The binder covers a patch of helix and neighbouring loop on a UBC core domain-containing protein from Emiliania huxleyi, where lysines and arginines sit beside leucine, proline and small polar residues. All structures and outcomes here are computer predictions of how the two proteins meet, not measurements.

Target sequence: SKRPHAECAAASATSDGGILATSIQGPVGSAFTGGVFQCVVHLPERFPEQPPMVKMRTKIYHPNIDGQTGSVLLANWSPSVLVEKSIAQVVAELLANPMLGQTSPSEALNPKTAKTFLRDPRKFKQTAAEWVRLYA

Starting nanobody: QVQLVESGGGLVQPGGSLRLSCAASGFSLSSFANYWVRQAPGKGPEWLSHMSIDGSDIKYTDSVKGRFTISRDNAKNTLYLQMNSLKPDDTAVYYCVADSGDDDDPDYWGQGTQVTVSS

Structure prediction before any mutation:
Amino acid sequence: SKRPHAECAAASATSDGGILATSIQGPVGSAFTGGVFQCVVHLPERFPEQPPMVKMRTKIYHPNIDGQTGSVLLANWSPSVLVEKSIAQVVAELLANPMLGQTSPSEALNPKTAKTFLRDPRKFKQTAAEWVRLYA
Amino acid sequence: QVQLVESGGGLVQPGGSLRLSCAASGFSLSSFANYWVRQAPGKGPEWLSHMSIDGSDIKYTDSVKGRFTISRDNAKNTLYLQMNSLKPDDTAVYYCVADSGDDDDPDYWGQGTQVTVSS
Repeated sequence: SKRPHAECAAASATSDGGILATSIQGPVGSAFTGGVFQCVVHLPERFPEQPPMVKMRTKIYHPNIDGQTGSVLLANWSPSVLVEKSIAQVVAELLANPMLGQTSPSEALNPKTAKTFLRDPRKFKQTAAEWVRLYA
Repeated sequence: QVQLVESGGGLVQPGGSLRLSCAASGFSLSSFANYWVRQAPGKGPEWLSHMSIDGSDIKYTDSVKGRFTISRDNAKNTLYLQMNSLKPDDTAVYYCVADSGDDDDPDYWGQGTQVTVSS
């Protein structure tokens, strides 16, 4: 399909949702530049009113991606984002803006990583880039 | 009761200046590292500047270096951000933060003050 992420977003009708595997390029200029990240998307029954269940299969140092499960927190999800963006583009945007939709580290899935992102951005970038080299 | 209250925001034309204040009550700012964070509409928060506990180590993000100055008046228990040469891209809510020092505990955050840079 020319727009598999949009078709996935629009087409799911089951309680287990369609499972789509896709690759996300680390956005240029982000801490993830040069990485290729495998992720899977599971659409819940009430998608798009409920956010997609996204799991990153490639290990990544990120305040909103769980290091063990790969679960991705899409803060402030709105169905309206799908008018202009695929789910893959939403995930790429989160890589470019790691705390998108959040203000304080306590809102992040990984508050310690979020503190590093805000308090020591150079260390955040170094650690994230090291993980890209190792795992992506 | 522990509180941080930002003030001094407002509407300013490009090239203008503002001085933000952050008054702390219920604790001493000099017992914590302090920093400023901003958040523009539709974006994540951006760290701007950091001051160590004793005030001797001050750092800035590249986008504000040379234009913004962090300072603290320990007698007034107040943190400041002097913002010069303001640009439309500086439009955001500005927060002061007192770092708790414990990665497991939340930092203290103010409610924020709006800065809008437009003609």

Numbering runs sequentially along each chain, without an antibody scheme. Mutations are always in the binder and are made on the current lead, the best design so far. At the start, binder framework residues Gln39, Pro45, Trp47, Tyr95 and Trp109 cover the area around target Thr103 and Leu118, while the aspartate-rich CDR3 loop faces target Lys112, Lys115 and Arg119.

Q: In round 1, could you tell me whether Asp99Trp is likely to hurt the interaction with the target?

A: Yes, it likely hurts it. In CDR3, Asp99 rests against target Arg119 and forms a salt bridge with it. Tryptophan replaces that charge with a large ring, and the variant cannot be placed confidently on the target. Lost charge pairing or crowding could be responsible. The starting design remains the lead.

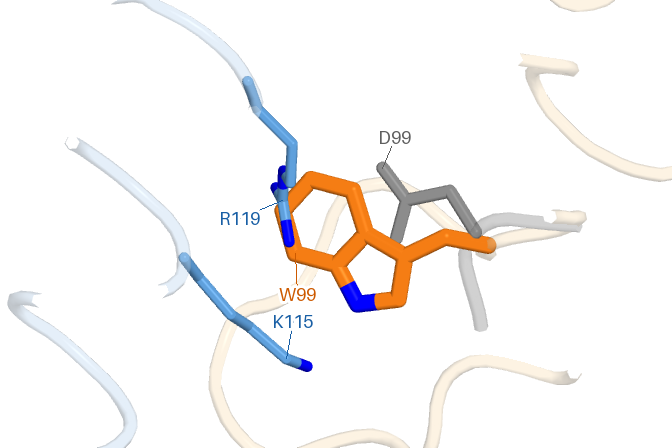
Asp99Trp laid onto the earlier pose near target Lys115 and Arg119, with the old side chain gray, the new one orange and target residues blue. Dashes in these pictures mark polar contacts in a single prediction; the discussion ignores those that don't recur across predictions.

Q: I need a binder at least as good as the current lead. Does Ser28Thr, in round 2, clear that bar?

A: Yes, it is predicted to surpass it. Neither residue at this CDR1 position makes steady contact with the target, so the contacts do not explain the gain. Thr28 is carried forward.

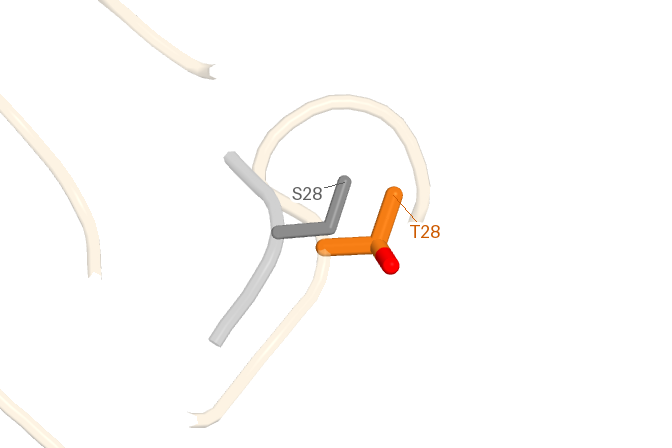
Ser28Thr, with no target residue close enough to draw.

Q: Will the target be bound less tightly after round 3's Gly101Glu+Asp103Trp?

A: Yes, much less tightly, by prediction. In CDR3, Gly101 only grazes target Arg119, while Asp103 lies against target Lys112 and pairs with Arg119. The variant has no reliable pose, so the added glutamate apparently cannot make up for that salt bridge in this setting. The lead stands.

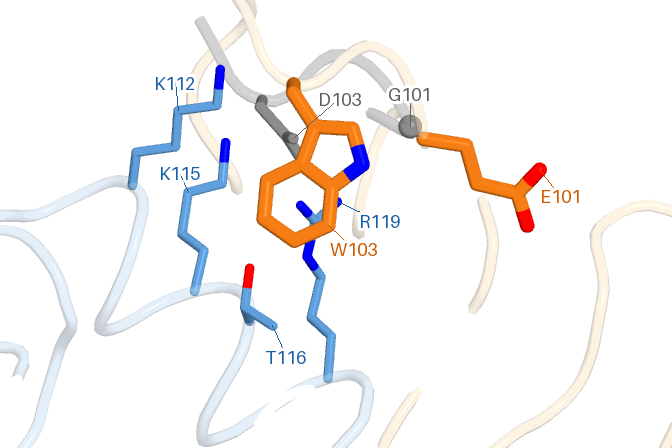
Gly101Glu+Asp103Trp laid onto the earlier pose near target Lys112, Lys115 and Arg119.

Q: Does Tyr35Asp+Asp99Trp, in round 4, disrupt association with the target?

A: No, association is predicted to improve. Tyr35 in CDR1 leans on target Arg119, which the smaller Asp35 only brushes. Trp99 gives up the aspartate's salt bridge but spreads across target Pro105, Lys115, Leu118 and Arg119, whose nonpolar portions suit an aromatic ring.

CDR3 also rearranges its contacts. Asp103 switches its salt bridge from target Arg119 to Lys115, and Ser100 replaces Asp102 and Asp105 in making a backbone hydrogen bond to Lys115. Since Asp99Trp alone fares worse in round 1, Asp35 may make room for the ring while keeping a negative charge nearby. Both mutations join the lead.

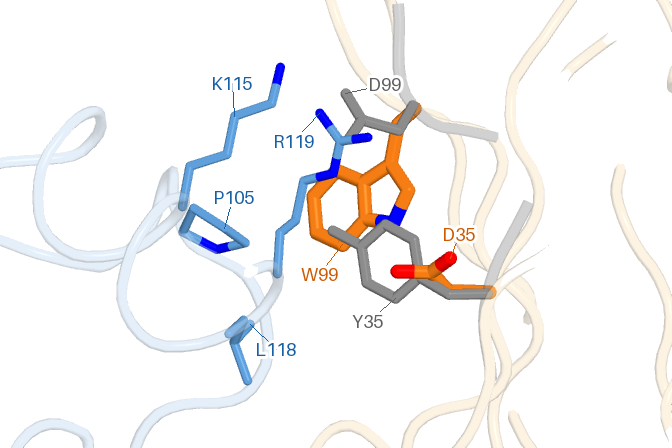
Tyr35Asp+Asp99Trp with target Pro105, Lys115, Leu118 and Arg119.

Q: Is round 5's Phe32Tyr+Trp99Asp+Gly101Glu likely to hurt the interaction?

A: Yes, it probably does. Position 32 in CDR1 and position 101 have no steady target contact before or after. Asp99 and Asp107 now pair with target Arg119, but the tryptophan's broad packing disappears, along with binder Trp47's contact with target Pro121 and Asp103's bridge to Lys115. The extra charge pairing seems a poor trade, though no single mutation is isolated. None is kept.

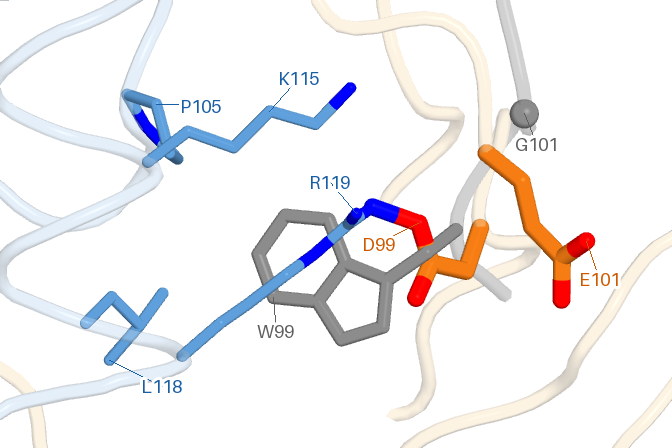
Trp99Asp and Gly101Glu with target Pro105, Lys115, Leu118 and Arg119.

Q: Does round 6's Asp103Asn+Asp107Asn at least match the current lead?

A: No, it is predicted to fall far short. Both CDR3 aspartates form salt bridges with target Lys115, and Asp103 also touches Lys112. Asparagine keeps roughly the same shape without the charge, yet no dependable pose emerges, suggesting that negative charge matters here. Both aspartates stay.

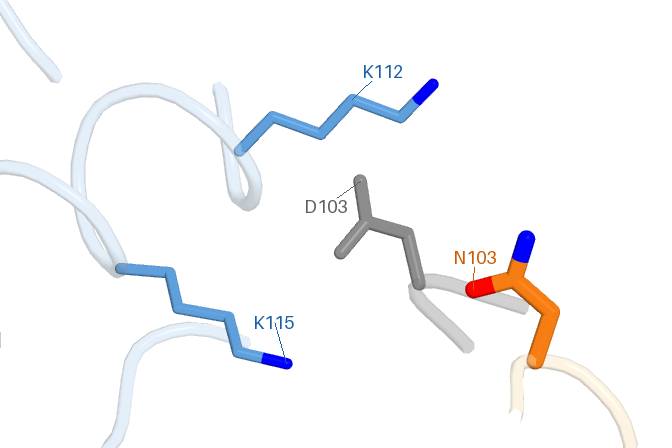
Asp103Asn laid onto the earlier pose near target Lys112 and Lys115.

Q: Will binding be looser after Asp35Ser+Ser100Arg+Asp103Ser in round 7?

A: Yes, it is expected to be far looser. The mutations remove one acid near target Arg119 and another paired with Lys115, and put a positive side chain where Ser100's backbone bonds to that lysine. The complex cannot be modelled confidently, plausibly because the binder now complements this basic surface less well. The lead is unchanged.

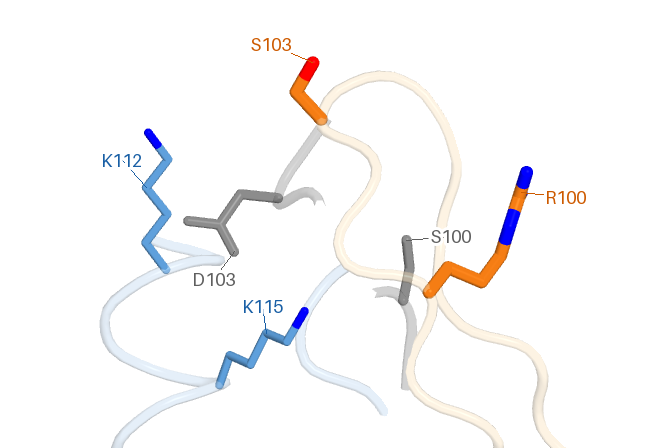
Ser100Arg and Asp103Ser laid onto the earlier pose near target Lys112 and Lys115.

Q: Does His50Ile, in round 8, disrupt association?

A: Yes, the modelled association suffers. His50 in CDR2 makes only glancing contact with target Arg119. Isoleucine packs against both Leu118 and Arg119, but the binder adopts a different pose. Better local packing need not make a better overall fit, and His50 stays.

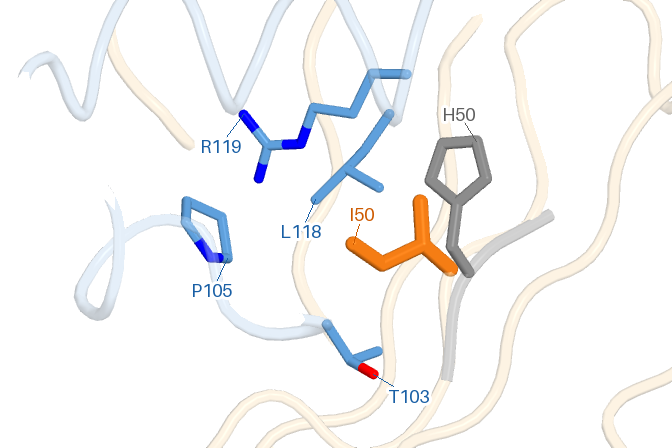
His50Ile with the old binder laid onto the new pose, near target Thr103, Pro105, Leu118 and Arg119.

Q: Could you say whether round 9's Asp35Tyr+Asp107Tyr is likely to hurt the interaction?

A: Yes, it likely hurts it badly. Rings replace the acid near target Arg119 and the acid paired with Lys115, leaving no convincing pose. Besides losing two charges, the variant combines Tyr35 with Trp99, as in round 1, which may crowd the site. It is set aside.

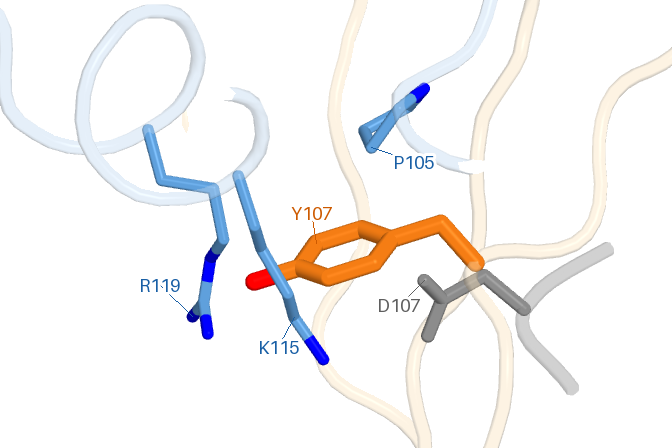
Asp107Tyr laid onto the earlier pose near target Pro105, Lys115 and Arg119.

Q: Is round 10's Asp35Trp+Trp99Tyr at least as good as the current lead?

A: No, it is predicted to be far weaker. The variant replaces both the small acid beside target Arg119 and the ring spanning Pro105, Lys115, Leu118 and Arg119, and its placement becomes uncertain. Aromatic residues at both positions may again be too bulky, although tyrosine at 99 is not tested alone. The lead holds.

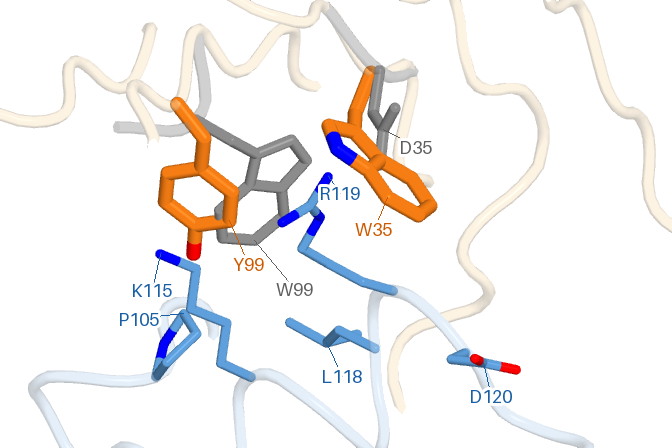
Asp35Trp+Trp99Tyr laid onto the earlier pose near target Pro105, Lys115, Leu118 and Arg119.

Q: Will the target be bound less tightly after Ala33Pro+Gly101Glu+Asp103Trp in round 11?

A: No, more tightly, according to the prediction. In CDR1, Ala33 has no steady contact, while Pro33 just reaches target Arg119. Position 101 goes from no steady contact to a salt bridge with Arg119. Trp103 loses the aspartate's bridge to Lys115 but lies against both Lys112 and Lys115, whose long carbon chains can support a ring.

The same two CDR3 mutations do badly in round 3, so Pro33, the Asp35 and Trp99 pairing, or both probably provide the setting they need. All three mutations are carried forward.

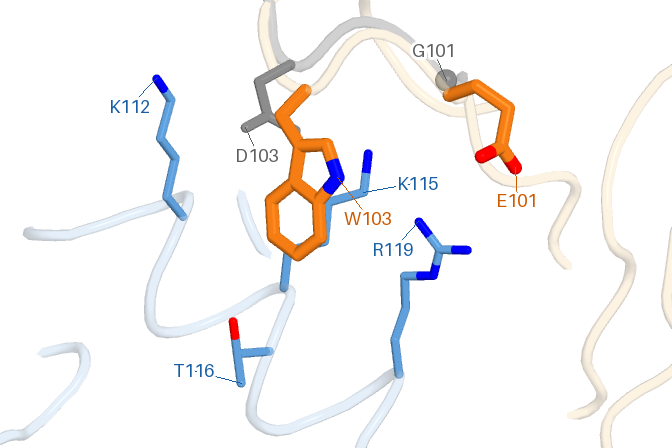
Gly101Glu and Asp103Trp with target Lys112, Lys115, Thr116 and Arg119.

Q: Does round 12's Asp35Ser disrupt association?

A: Yes, association is predicted to weaken. Serine loses the aspartate's light touch on target Arg119. Binder Trp103 gains contact with Arg119, but Trp99 loses target Pro105. Asp35 may contribute through longer-range attraction or by positioning its neighbours, and it is retained.

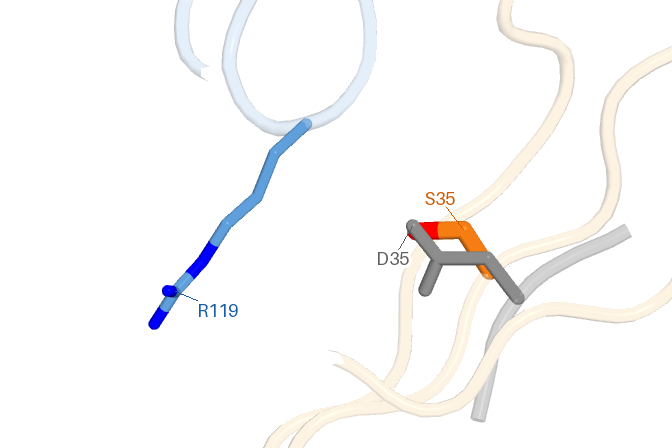
Asp35Ser near target Arg119.

Q: Is Ser100Ala+Asp104Trp, in round 13, likely to hurt the interaction?

A: Yes, probably a great deal. Ala100 preserves the backbone hydrogen bond to target Lys115. In CDR3, however, Asp104's salt bridge with target Lys112 gives way to a tryptophan with no steady contact. Glu101 also loses its bridge to Arg119, and Trp103 its packing on Lys115. These losses plausibly explain the drop, though either mutation could contribute. Neither is kept.

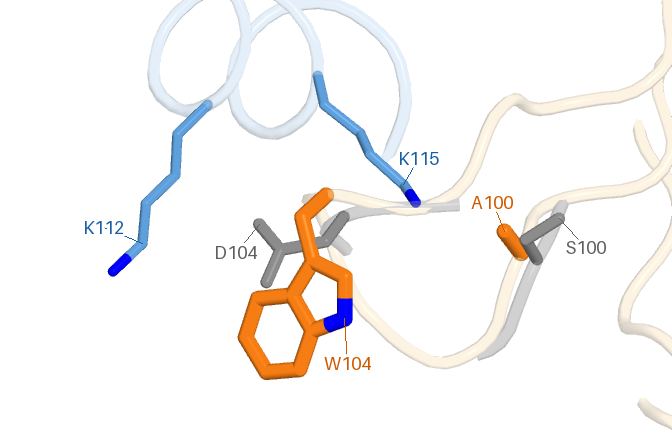
Ser100Ala+Asp104Trp with target Lys112 and Lys115.

Q: Does round 14's Asp35Lys meet the bar set by the current lead?

A: No, the prediction puts it far below. A longer, positive side chain replaces the acid near target Arg119, and no trustworthy pose remains. Repulsion, perhaps with crowding, would explain why this costs more than serine does. Asp35 stays.

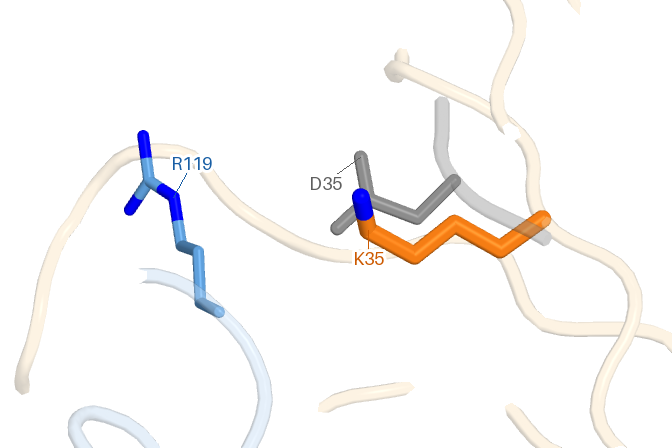
Asp35Lys near target Arg119.

Q: Will the target be held less tightly after Ser100Tyr in round 15?

A: Yes, the computed binding is much weaker. Tyrosine keeps serine's backbone hydrogen bond to target Lys115, so the contacts do not account for the loss. The loop may need serine's small size or its particular hydroxyl placement. Ser100 stays.

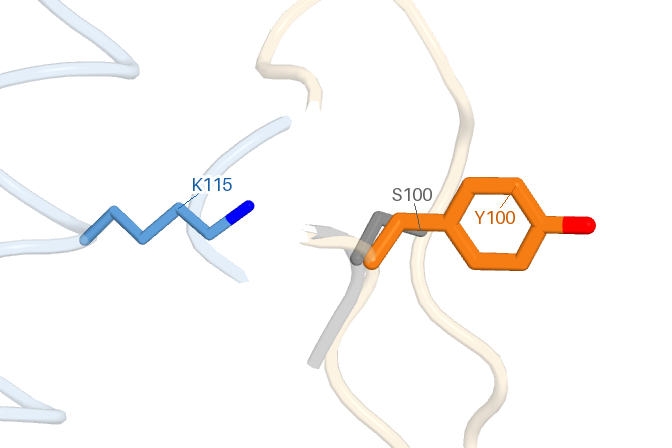
Ser100Tyr near target Lys115.

Q: Does round 16's Pro33Asn+Asp107Leu disrupt association?

A: Yes, severely, in the prediction. The variant removes the rigid proline at the edge of target Arg119 and the acid paired with Lys115, and it cannot be positioned with confidence. As in rounds 6 and 9, Asp107 is lost alongside another change, so its importance remains an inference. The lead stands.

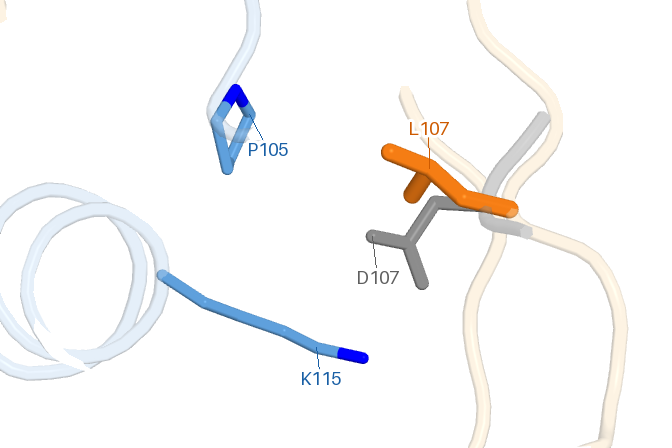
Asp107Leu laid onto the earlier pose near target Pro105 and Lys115.

Q: Could you tell me whether Asp35Asn, in round 17, is likely to hurt the interaction?

A: Yes, it likely does. Asparagine no longer reaches target Arg119. Binder Trp103 gains packing on Arg119, and both it and Asp105 gain backbone hydrogen bonds to Lys115, but Trp99 loses its packing on Pro105 and Lys115. Because asparagine is close to aspartate in size, the charge itself seems to matter. The mutation is dropped.

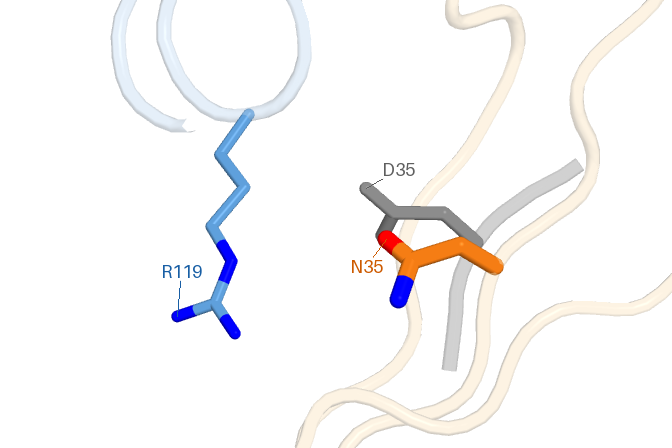
Asp35Asn near target Arg119.

Q: Does round 18's Pro33Arg+Trp99Gln+Trp103Asp clear the current lead's bar?

A: No, it is expected to fall far short. Where Pro33 grazes target Arg119, Arg33 brings a like charge close. Gln99 touches and hydrogen-bonds to Arg119 but covers none of Trp99's other partners, and Asp103 trades packing on two lysines for a backbone hydrogen bond to Lys115. Binder Trp47 loses target Pro121, and Ser100 loses its bond to Lys115. Repulsion and reduced packing probably combine, and the lead is kept.

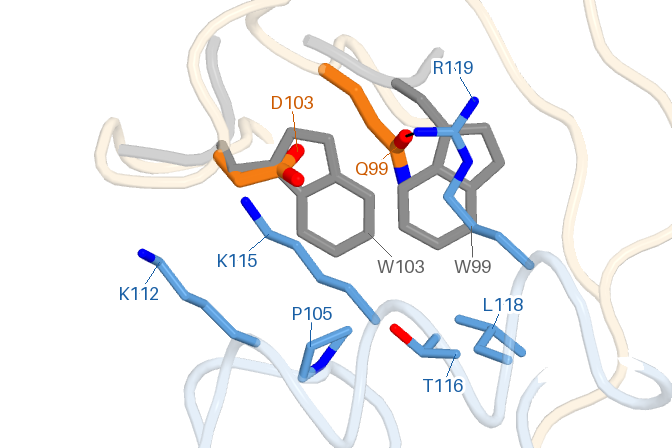
Trp99Gln and Trp103Asp with target Pro105, Lys112, Lys115, Leu118 and Arg119.

The best design overall comes from round 11 and carries Ser28Thr+Ala33Pro+Tyr35Asp+Asp99Trp+Gly101Glu+Asp103Trp. It is predicted to bind far better than the start, with moderate confidence in its modelled interface.

Final nanobody: QVQLVESGGGLVQPGGSLRLSCAASGFTLSSFPNDWVRQAPGKGPEWLSHMSIDGSDIKYTDSVKGRFTISRDNAKNTLYLQMNSLKPDDTAVYYCVAWSEDWDDPDYWGQGTQVTVSS

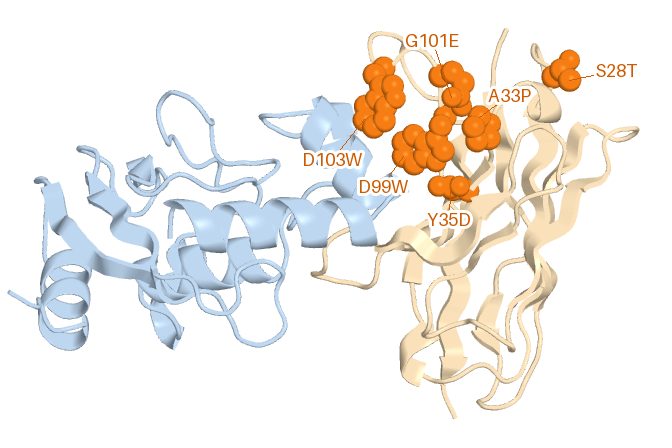
The final complex, with the target pale blue, the binder pale orange and side chains that differ from the start as orange spheres.

For this target, the predictions favor aromatic packing surrounded by well-placed acids. Binder Trp99 covers target Pro105, Lys115, Leu118 and Arg119, and binder Trp103 lies along target Lys112 and Lys115. Binder Glu101, Asp104 and Asp107 pair with target Arg119, Lys112 and Lys115, respectively. Position 35 does best as aspartate, ahead of serine, asparagine and lysine, and position 100 as serine. Thr28 helps for unclear reasons, while Pro33 is supported only in combination.

The framework supplies the rest, although these contacts are never tested by mutation. Binder Gln39 hydrogen-bonds to target Gln102 and Thr103, and binder Asp62 pairs with target Arg122. The nonpolar and aromatic side chains of binder Pro45, Trp47, Tyr95 and Trp109 cover the patch around target Thr103, Leu118 and Pro121.

The predictions argue against positive charge near target Lys115 and Arg119, removing the acids that pair with the lysines without replacing their contacts, bulk at position 100, and large rings at both 35 and 99. They favor judging mutations together with their neighbours, since both tryptophans lose in one setting and join the lead in another.